Substitutions in a minibinder against a Tdi1 domain protein

The target is T6SS immunity protein Tdi1 C-terminal domain-containing protein.

Target sequence: MQEPELDFQHVLEQWSPLISGPVKPIGMSAFGDIYFLRPDGTVHVLDVLEGAVRHVAESETAFGAYMNSQEWLDANLMPEVVWQLHRRGLVRSPGQVFGFAPHPAFVGKIAPETAMVLDAVVWHSICSQLVGPNANSQA

Starting binder sequence: MEELKRFLRVLVRIYFKSKNKKPTLFTLLQILVFFLLRDKNEEEREEFKKKVIEILEEAGGDEEKAVEGIFELVKEYA

A model of the two together, with the target as the first chain:
Amino acid sequence: MQEPELDFQHVLEQWSPLISGPVKPIGMSAFGDIYFLRPDGTVHVLDVLEGAVRHVAESETAFGAYMNSQEWLDANLMPEVVWQLHRRGLVRSPGQVFGFAPHPAFVGKIAPETAMVLDAVVWHSICSQLVGPNANSQA
Amino acid sequence: MEELKRFLRVLVRIYFKSKNKKPTLFTLLQILVFFLLRDKNEEEREEFKKKVIEILEEAGGDEEKAVEGIFELVKEYA
């Protein structure tokens, strides 16, 4: 899967130094979570709302199998929330994601009524400053 | 209201550090209008956006000055 309209290098730089070493982005969820390969072939995700990197799969092939599992999709991609947002008429263009105002970290939960369509680069910038590795670097 | 100031501080910092100012500004104004001015008409929303732009320009990169100015502006629309 490819995201030709999004500059993943710029997006990932906003999370520095959370992701070390060379990585290959392989996809982005409706909410901006970025899945990527490490040089050892493992798949990880940048969880944009949590500001954390998690191991997802031992290989891209294993990740492909997870993407064919409804159980995995339900647990990881929030399709029920996507459905609610589509019912409200929210539609993303390339380079956009569903974001939340206020951010779920302030509310303590994901509240679908606070969702809006936002530029992915800007949303990642907001999230990295609210929950990323530099969140406690307030002036 | 302390949470609102923290949120404003994040938005202001993003704007002043942005390499691509105009698209970033547009997105941040959309967020502010969506979050704070849901019950206002289009004319009021545009006026608010213009005042935010003026505050950011007058602050000249001073994040706390910008945050305080926007915070005071938001109180006028409450």

Every structure and binding outcome here is a computed prediction, not a measurement.

Mutant 1. Problem: Rate p.Arg13Phe, in the binder's first helix, for predicted binding: helps, hurts, or neutral? Solution: It hurts. An aromatic ring replaces a flexible positive side chain, but neither version settles reliably on the target, so no contact explains the drop. The starting binder remains the parent sequence.

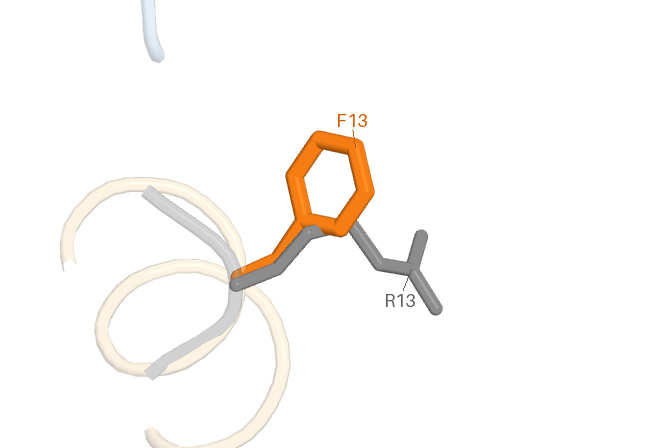
Site of p.Arg13Phe, old binder overlaid on the new pose, with the old side chain gray and the new one orange; target residues, blue in these close-ups, are too distant to appear. Dashes in these pictures mark polar contacts in a single prediction; the discussion ignores those that don't recur across predictions.

Mutant 2. Problem: If we swap in p.Phe7Arg, also in the first helix, is the binder predicted to hold the target any differently? Solution: Yes, its modelled hold weakens. A hydrophobic ring gives way to a charge that is costly to bury, though with both placements uncertain, the cause is unknown. We keep the parent.

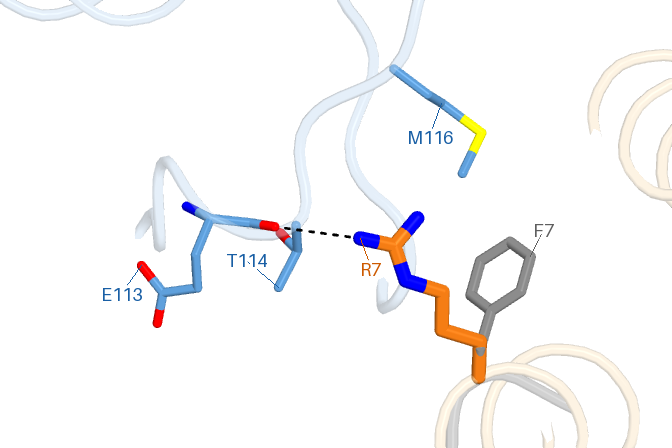
p.Phe7Arg with target Glu113, Thr114 and Met116, old binder overlaid on the new pose.

Mutant 3. Problem: Do p.Arg6Asn, p.Val10His and p.Ile14Thr in the first helix, with p.Thr24Ile in the second, make the binder stickier in the model? Solution: No, it is predicted to be less sticky. Two hydrophobic side chains turn polar, a polar one turns hydrophobic and a charge disappears. There are no dependable contacts to single out a cause, and all four are dropped.

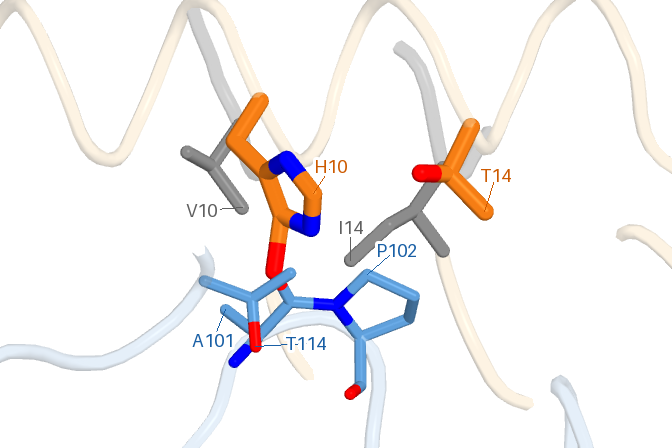
p.Val10His and p.Ile14Thr with target Ala101, Pro102 and Thr114, old binder overlaid on the new pose.

Mutant 4. Problem: Quick check on p.Val10Met in the first helix: predicted gain, loss, or wash? Solution: A loss. Methionine is nonpolar like valine, but longer and more flexible. The binder's position stays uncertain, leaving the result unexplained, and Val10 stays.

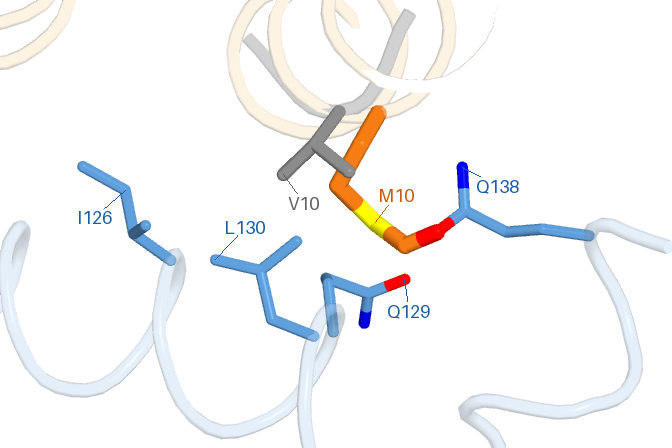
p.Val10Met with target Ile126, Gln129, Leu130 and Gln138.

Mutant 5. Problem: We need a binder at least as good as the parent sequence. Does combining p.Arg6Lys, p.Ile14Glu, p.Ile31Asn and p.Phe34Ile, across the first two helices, clear that bar? Solution: No, its predicted binding falls short. Two isoleucines become polar or charged and a ring is removed, reducing the hydrophobic surface on offer. Neither sequence docks convincingly, so blame cannot be assigned. The parent is unchanged.

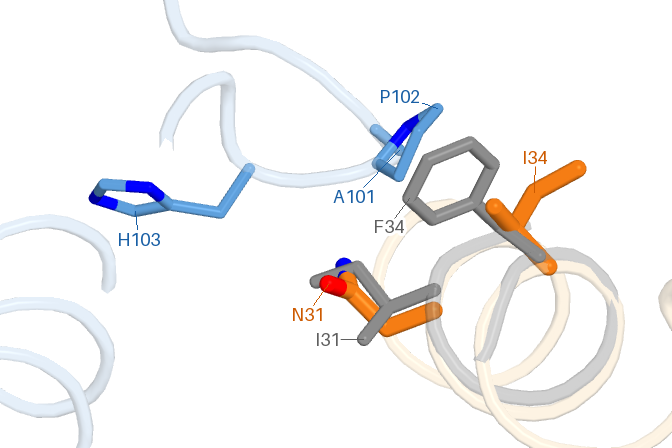
p.Phe34Ile and p.Ile31Asn with target Ala101, Pro102 and His103, old binder overlaid on the new pose.

Mutant 6. Problem: Rate p.Ile14Val in the first helix: is it predicted to help, hurt, or do neither? Solution: It helps greatly. The binder now adopts a well-defined position, with its Val14 resting against Ser125 and Ile126 on a target helix. Valine keeps isoleucine's branched, nonpolar character with one carbon fewer, which suggests that space here is tight and the shorter side chain lets the helices meet. This mutant becomes the parent sequence.

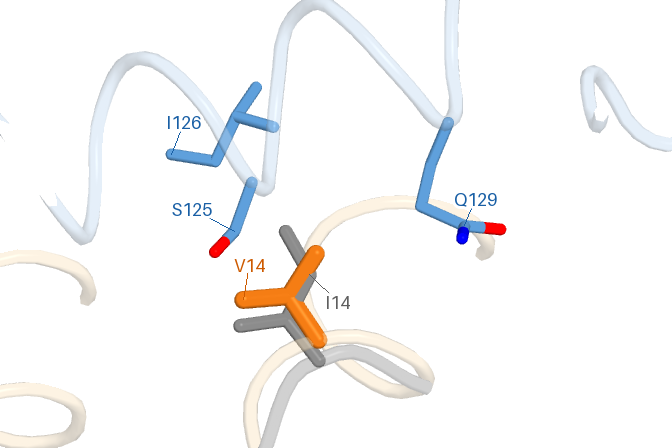
p.Ile14Val with target Ser125, Ile126 and Gln129.

Mutant 7. Problem: With p.Phe35Glu in the second helix, does the modelled hold on the target change? Solution: Yes, it improves. Both the old ring and the new glutamate lie against Ala101 and Pro102 in a target loop, so the contacts alone do not explain the gain. Possibly a slimmer, more flexible side chain fits this loop more easily than a rigid ring. Glu35 joins the parent sequence.

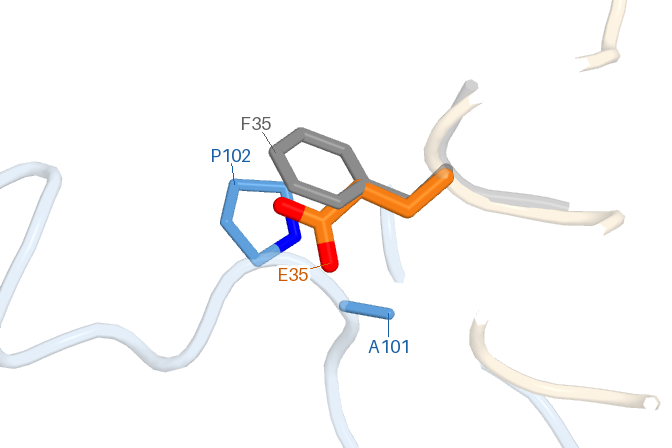
p.Phe35Glu with target Ala101 and Pro102.

Mutant 8. Problem: Is p.Val14Met, in the first helix, expected to make the binder stickier? Solution: No, far less sticky in the model. The fit of binder Val14 against target Ser125 and Ile126 gives way to an uncertain placement of the whole binder. Methionine and isoleucine are both larger than valine and both fare much worse, so size probably limits this site. Val14 is retained.

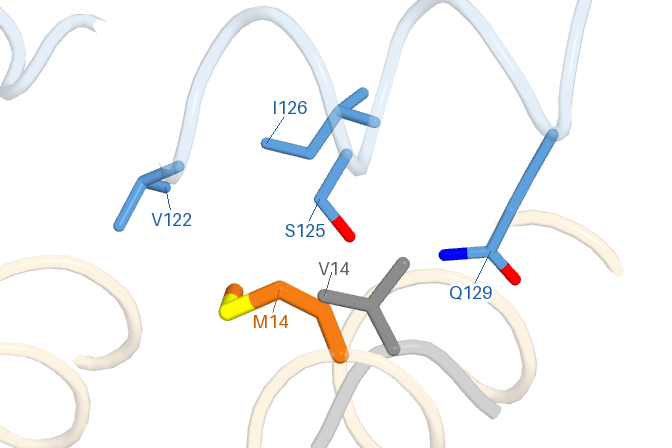
p.Val14Met with target Val122, Ser125, Ile126 and Gln129.

Mutant 9. Problem: Taken together, are p.Glu3Gln and p.Val10Glu in the first helix and p.Pro23Leu and p.Glu35Asp in the second a predicted gain, loss, or wash? Solution: A large loss. In the parent, binder Glu3 meets target Phe106, binder Val10 nestles among target Ile126, Gln129 and Leu130, binder Pro23 grazes target Val122, and binder Glu35 lies on the target loop. The mutant has no reliable docking position. A charge in Val10's largely hydrophobic surroundings is a plausible cause, but it is not isolated. None of the four is kept.

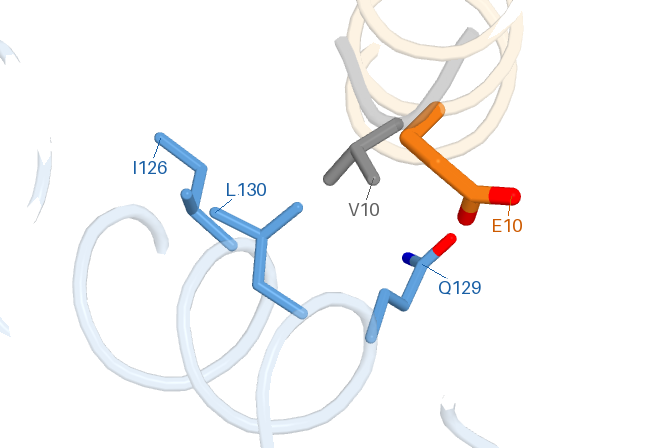
p.Val10Glu with target Ile126, Gln129 and Leu130.

Mutant 10. Problem: Does a mutant with p.Glu3Asp and p.Leu11Lys in the first helix and p.Phe34His and p.Glu35Asp in the second at least match the parent sequence? Solution: No, predicted binding falls far short. The model can no longer place the binder with any certainty. Binder Leu11 had touched target Ile126, and binder Phe34 had covered target Ala101, Thr114 and Met116. Making both more polar could spoil those contacts, although the shortened acids at binder positions 3 and 35 may also contribute. The parent stands.

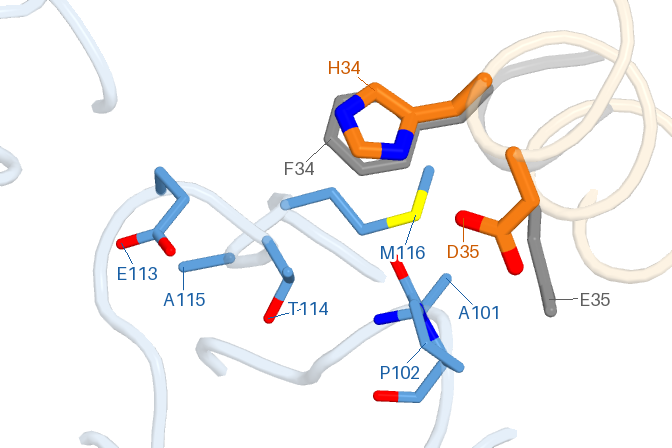
p.Phe34His and p.Glu35Asp with target Ala101, Pro102, Thr114 and Met116, mutant overlaid on the parent's pose.

Mutant 11. Problem: Rate the set p.Lys19Arg, p.Pro23Thr, p.Glu54Gln and p.Glu64Asp for predicted binding: helps, hurts, or neutral? Solution: It helps. In a binder loop, Arg19 reaches target His10, where lysine had no lasting partner. In the second helix, Thr23 sits against target Asp119, whereas proline only brushed target Val122. Arginine's flat end can lie against a ring, and threonine's hydroxyl suits an acidic neighbour, so either might contribute, but neither is tested alone. Binder positions 54 and 64, in the third and fourth helices, make no persistent target contact before or after. All four enter the parent sequence.

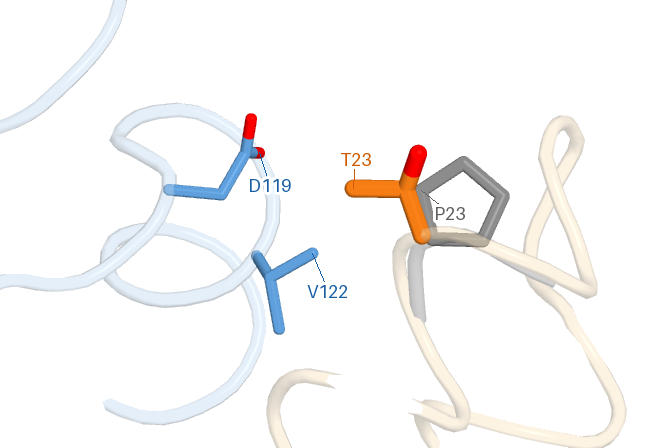
p.Pro23Thr with target Asp119 and Val122.

Mutant 12. Problem: If we swap in p.Glu35Leu on the second helix, is the predicted hold any different? Solution: Not really. Leucine rests on target Ala101 and Pro102 just as glutamate does. The negative charge therefore seems unnecessary, and the earlier gain here may have come from removing the phenylalanine ring. The parent keeps Glu35.

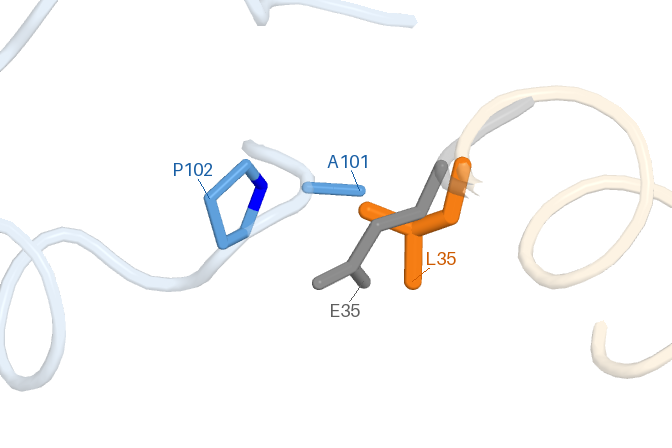
p.Glu35Leu with target Ala101 and Pro102.

Mutant 13. Problem: Does p.Val10Asn, in the first helix, make the binder stickier in the model? Solution: No, it is predicted to be much less sticky. Binder Val10 fits among target Ile126, Gln129 and Leu130, while the asparagine version loses its defined position altogether. Asparagine is close to valine in size, so the likely trouble is a polar amide shut away from water beside two hydrophobic side chains. We keep Val10.

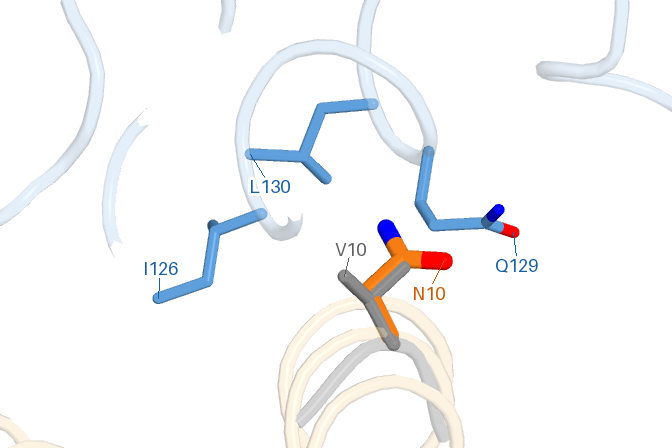
p.Val10Asn with target Ile126, Gln129 and Leu130, mutant overlaid on the parent's pose.

Mutant 14. Problem: Quick check on p.Arg19Lys in the loop, p.Ile31Phe and p.Phe34Met in the second helix, and p.Glu63Trp in the fourth: predicted gain, loss, or wash? Solution: A heavy loss. Binder Phe31 keeps isoleucine's contacts with target Met116 and Leu118 and adds Ala101, Trp123 and Ile126. However, binder Met34 retains only target Met116, binder Lys19 hardly reaches target His10, and binder position 63 stays clear of the target. The binder's unchanged Phe7 also loses target Phe106 and Leu130. The new ring may prop the first helix away, though no single substitution can be blamed. Extra contacts at one site can come with losses elsewhere, and the set is discarded.

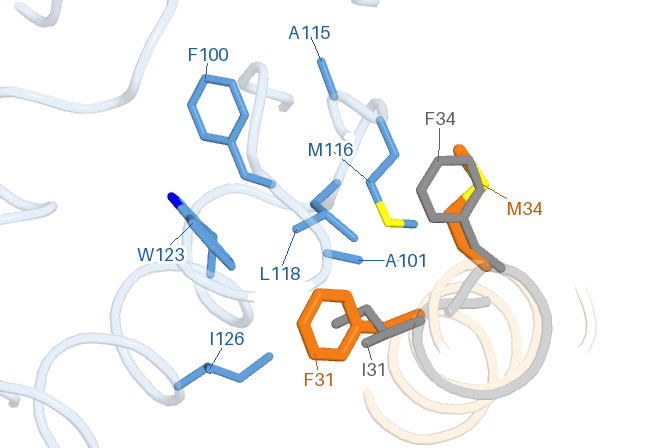
p.Ile31Phe and p.Phe34Met with target Ala101, Met116, Leu118, Trp123 and Ile126.

Mutant 15. Problem: Does p.Ile31Gln, in the second helix, give a binder at least as good as the parent sequence? Solution: No, it falls far below in predicted binding. Binder Ile31 lies on Met116 and Leu118 of a target strand, and with glutamine the complex loses its clear arrangement. Those nonpolar side chains offer an amide little to hydrogen-bond with, so this site appears to need a hydrophobic residue. Ile31 stays.

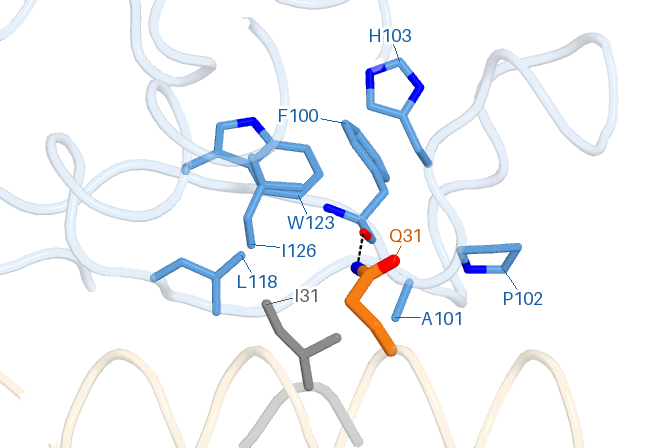
p.Ile31Gln with target Phe100, Ala101, Leu118, Trp123 and Ile126.

Mutant 16. Problem: Rate p.Arg13Lys in the first helix: is it predicted to help, hurt, or do neither? Solution: It is about neutral. Binder Arg13 only skims target Gln129 and the tail residues Ser137 and Ala139, and lysine skims Gln129 alone. The tail contacts seem to matter little, and either long, positive side chain serves at this edge. The parent retains Arg13.

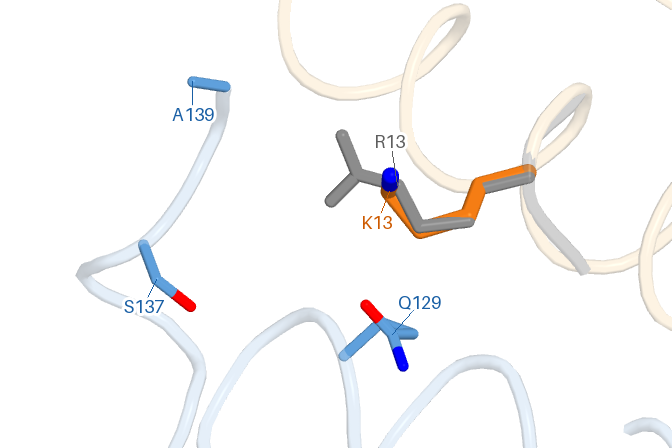
p.Arg13Lys with target Gln129, Ser137 and Ala139.

Mutant 17. Problem: If we put p.Val10Met into the present parent sequence, does the modelled hold change? Solution: Yes, it weakens sharply. Methionine still touches target Ile126, Gln129 and Leu130, but binder Phe7, one helical turn away, comes off target Phe106 and Leu130. The longer side chain probably acts as a wedge, keeping its own contacts at its neighbour's expense. Val10 remains.

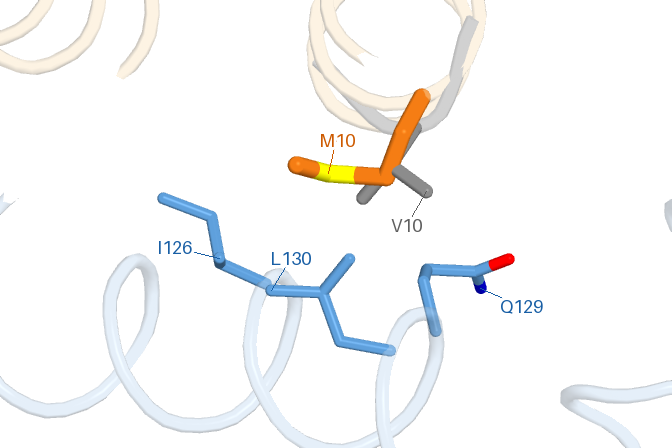
p.Val10Met with target Ile126, Gln129 and Leu130.

Mutant 18. Problem: Is p.Val10Trp, at the same first-helix site, expected to make the binder stickier? Solution: No, far less so in the model. Valine's snug fit with target Ile126, Gln129 and Leu130 is replaced by no dependable binding arrangement. The double ring is presumably too big. Alongside methionine and asparagine, it suggests that this position needs both small size and nonpolar character. The parent is unchanged.

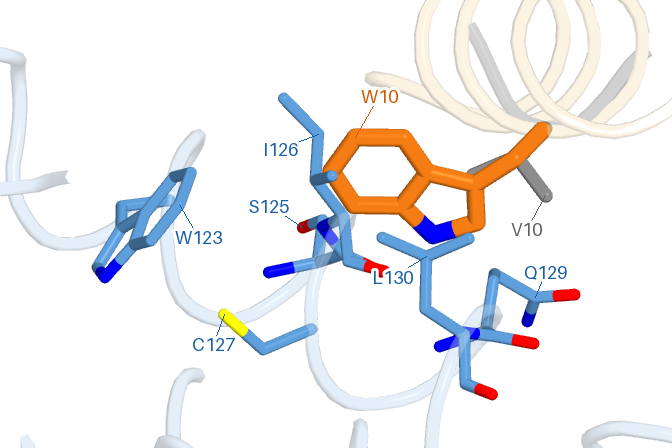
p.Val10Trp with target Ile126, Gln129 and Leu130, mutant overlaid on the parent's pose.

Mutant 19. Problem: Quick check on p.Glu3Gly, near the start of the first helix: predicted gain, loss, or wash? Solution: A wash. Binder Glu3 leans on target Phe106, and glycine, with no side chain, gives up that contact at no evident cost. It therefore seems peripheral. The parent keeps Glu3.

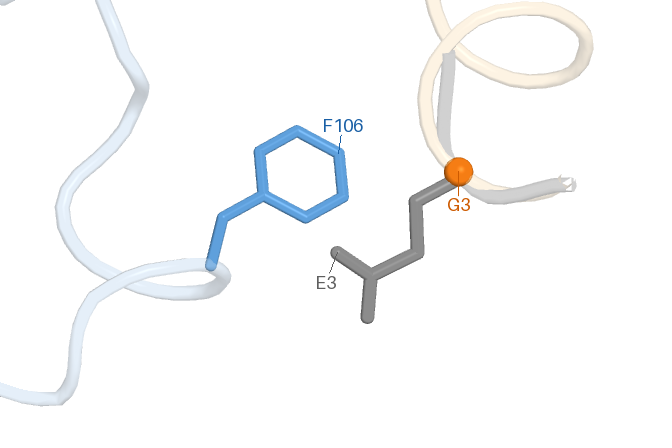
p.Glu3Gly with target Phe106.

The best design is mutant 11, which carries p.Ile14Val, p.Lys19Arg, p.Pro23Thr, p.Phe35Glu, p.Glu54Gln and p.Glu64Asp. It has a well-defined modelled interface and is predicted to bind far better than the starting binder.

Final binder sequence: MEELKRFLRVLVRVYFKSRNKKTTLFTLLQILVFELLRDKNEEEREEFKKKVIQILEEAGGDEDKAVEGIFELVKEYA

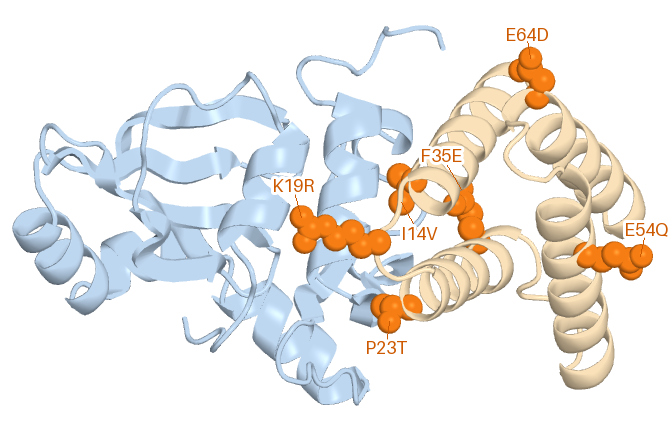
The whole final complex, target pale blue and binder pale orange, with side chains that differ from the start as orange spheres.

The predictions favor a closely fitted hydrophobic face on the binder's first two helices. In the first, binder Phe7 covers target Phe106 and Leu130, while binder Val10, Leu11 and Val14 gather around target Ile126. Positions 10 and 14 do best with small, branched, nonpolar valine. In the second, binder Ile31 supplies a hydrophobic partner for target Met116 and Leu118, and binder Phe34 spans target Ala101, Thr114 and Met116, although its ring is never tested alone.

Around this core, binder Arg6 and Gln30 hydrogen-bond to the backbone of target Leu130 and Val117, respectively. Binder Thr24 and Thr27 meet target Val122, and binder Arg19 and Thr23, favored only as part of a set, reach target His10 and Asp119. The edges are more forgiving: binder position 3 accepts glycine, 13 accepts lysine, and 35 accepts glutamate or leucine. The predictions disfavor side chains larger than valine at binder positions 10 and 14, polar ones at 10 and 31, phenylalanine at 35, and changes that lift Phe7 off the target.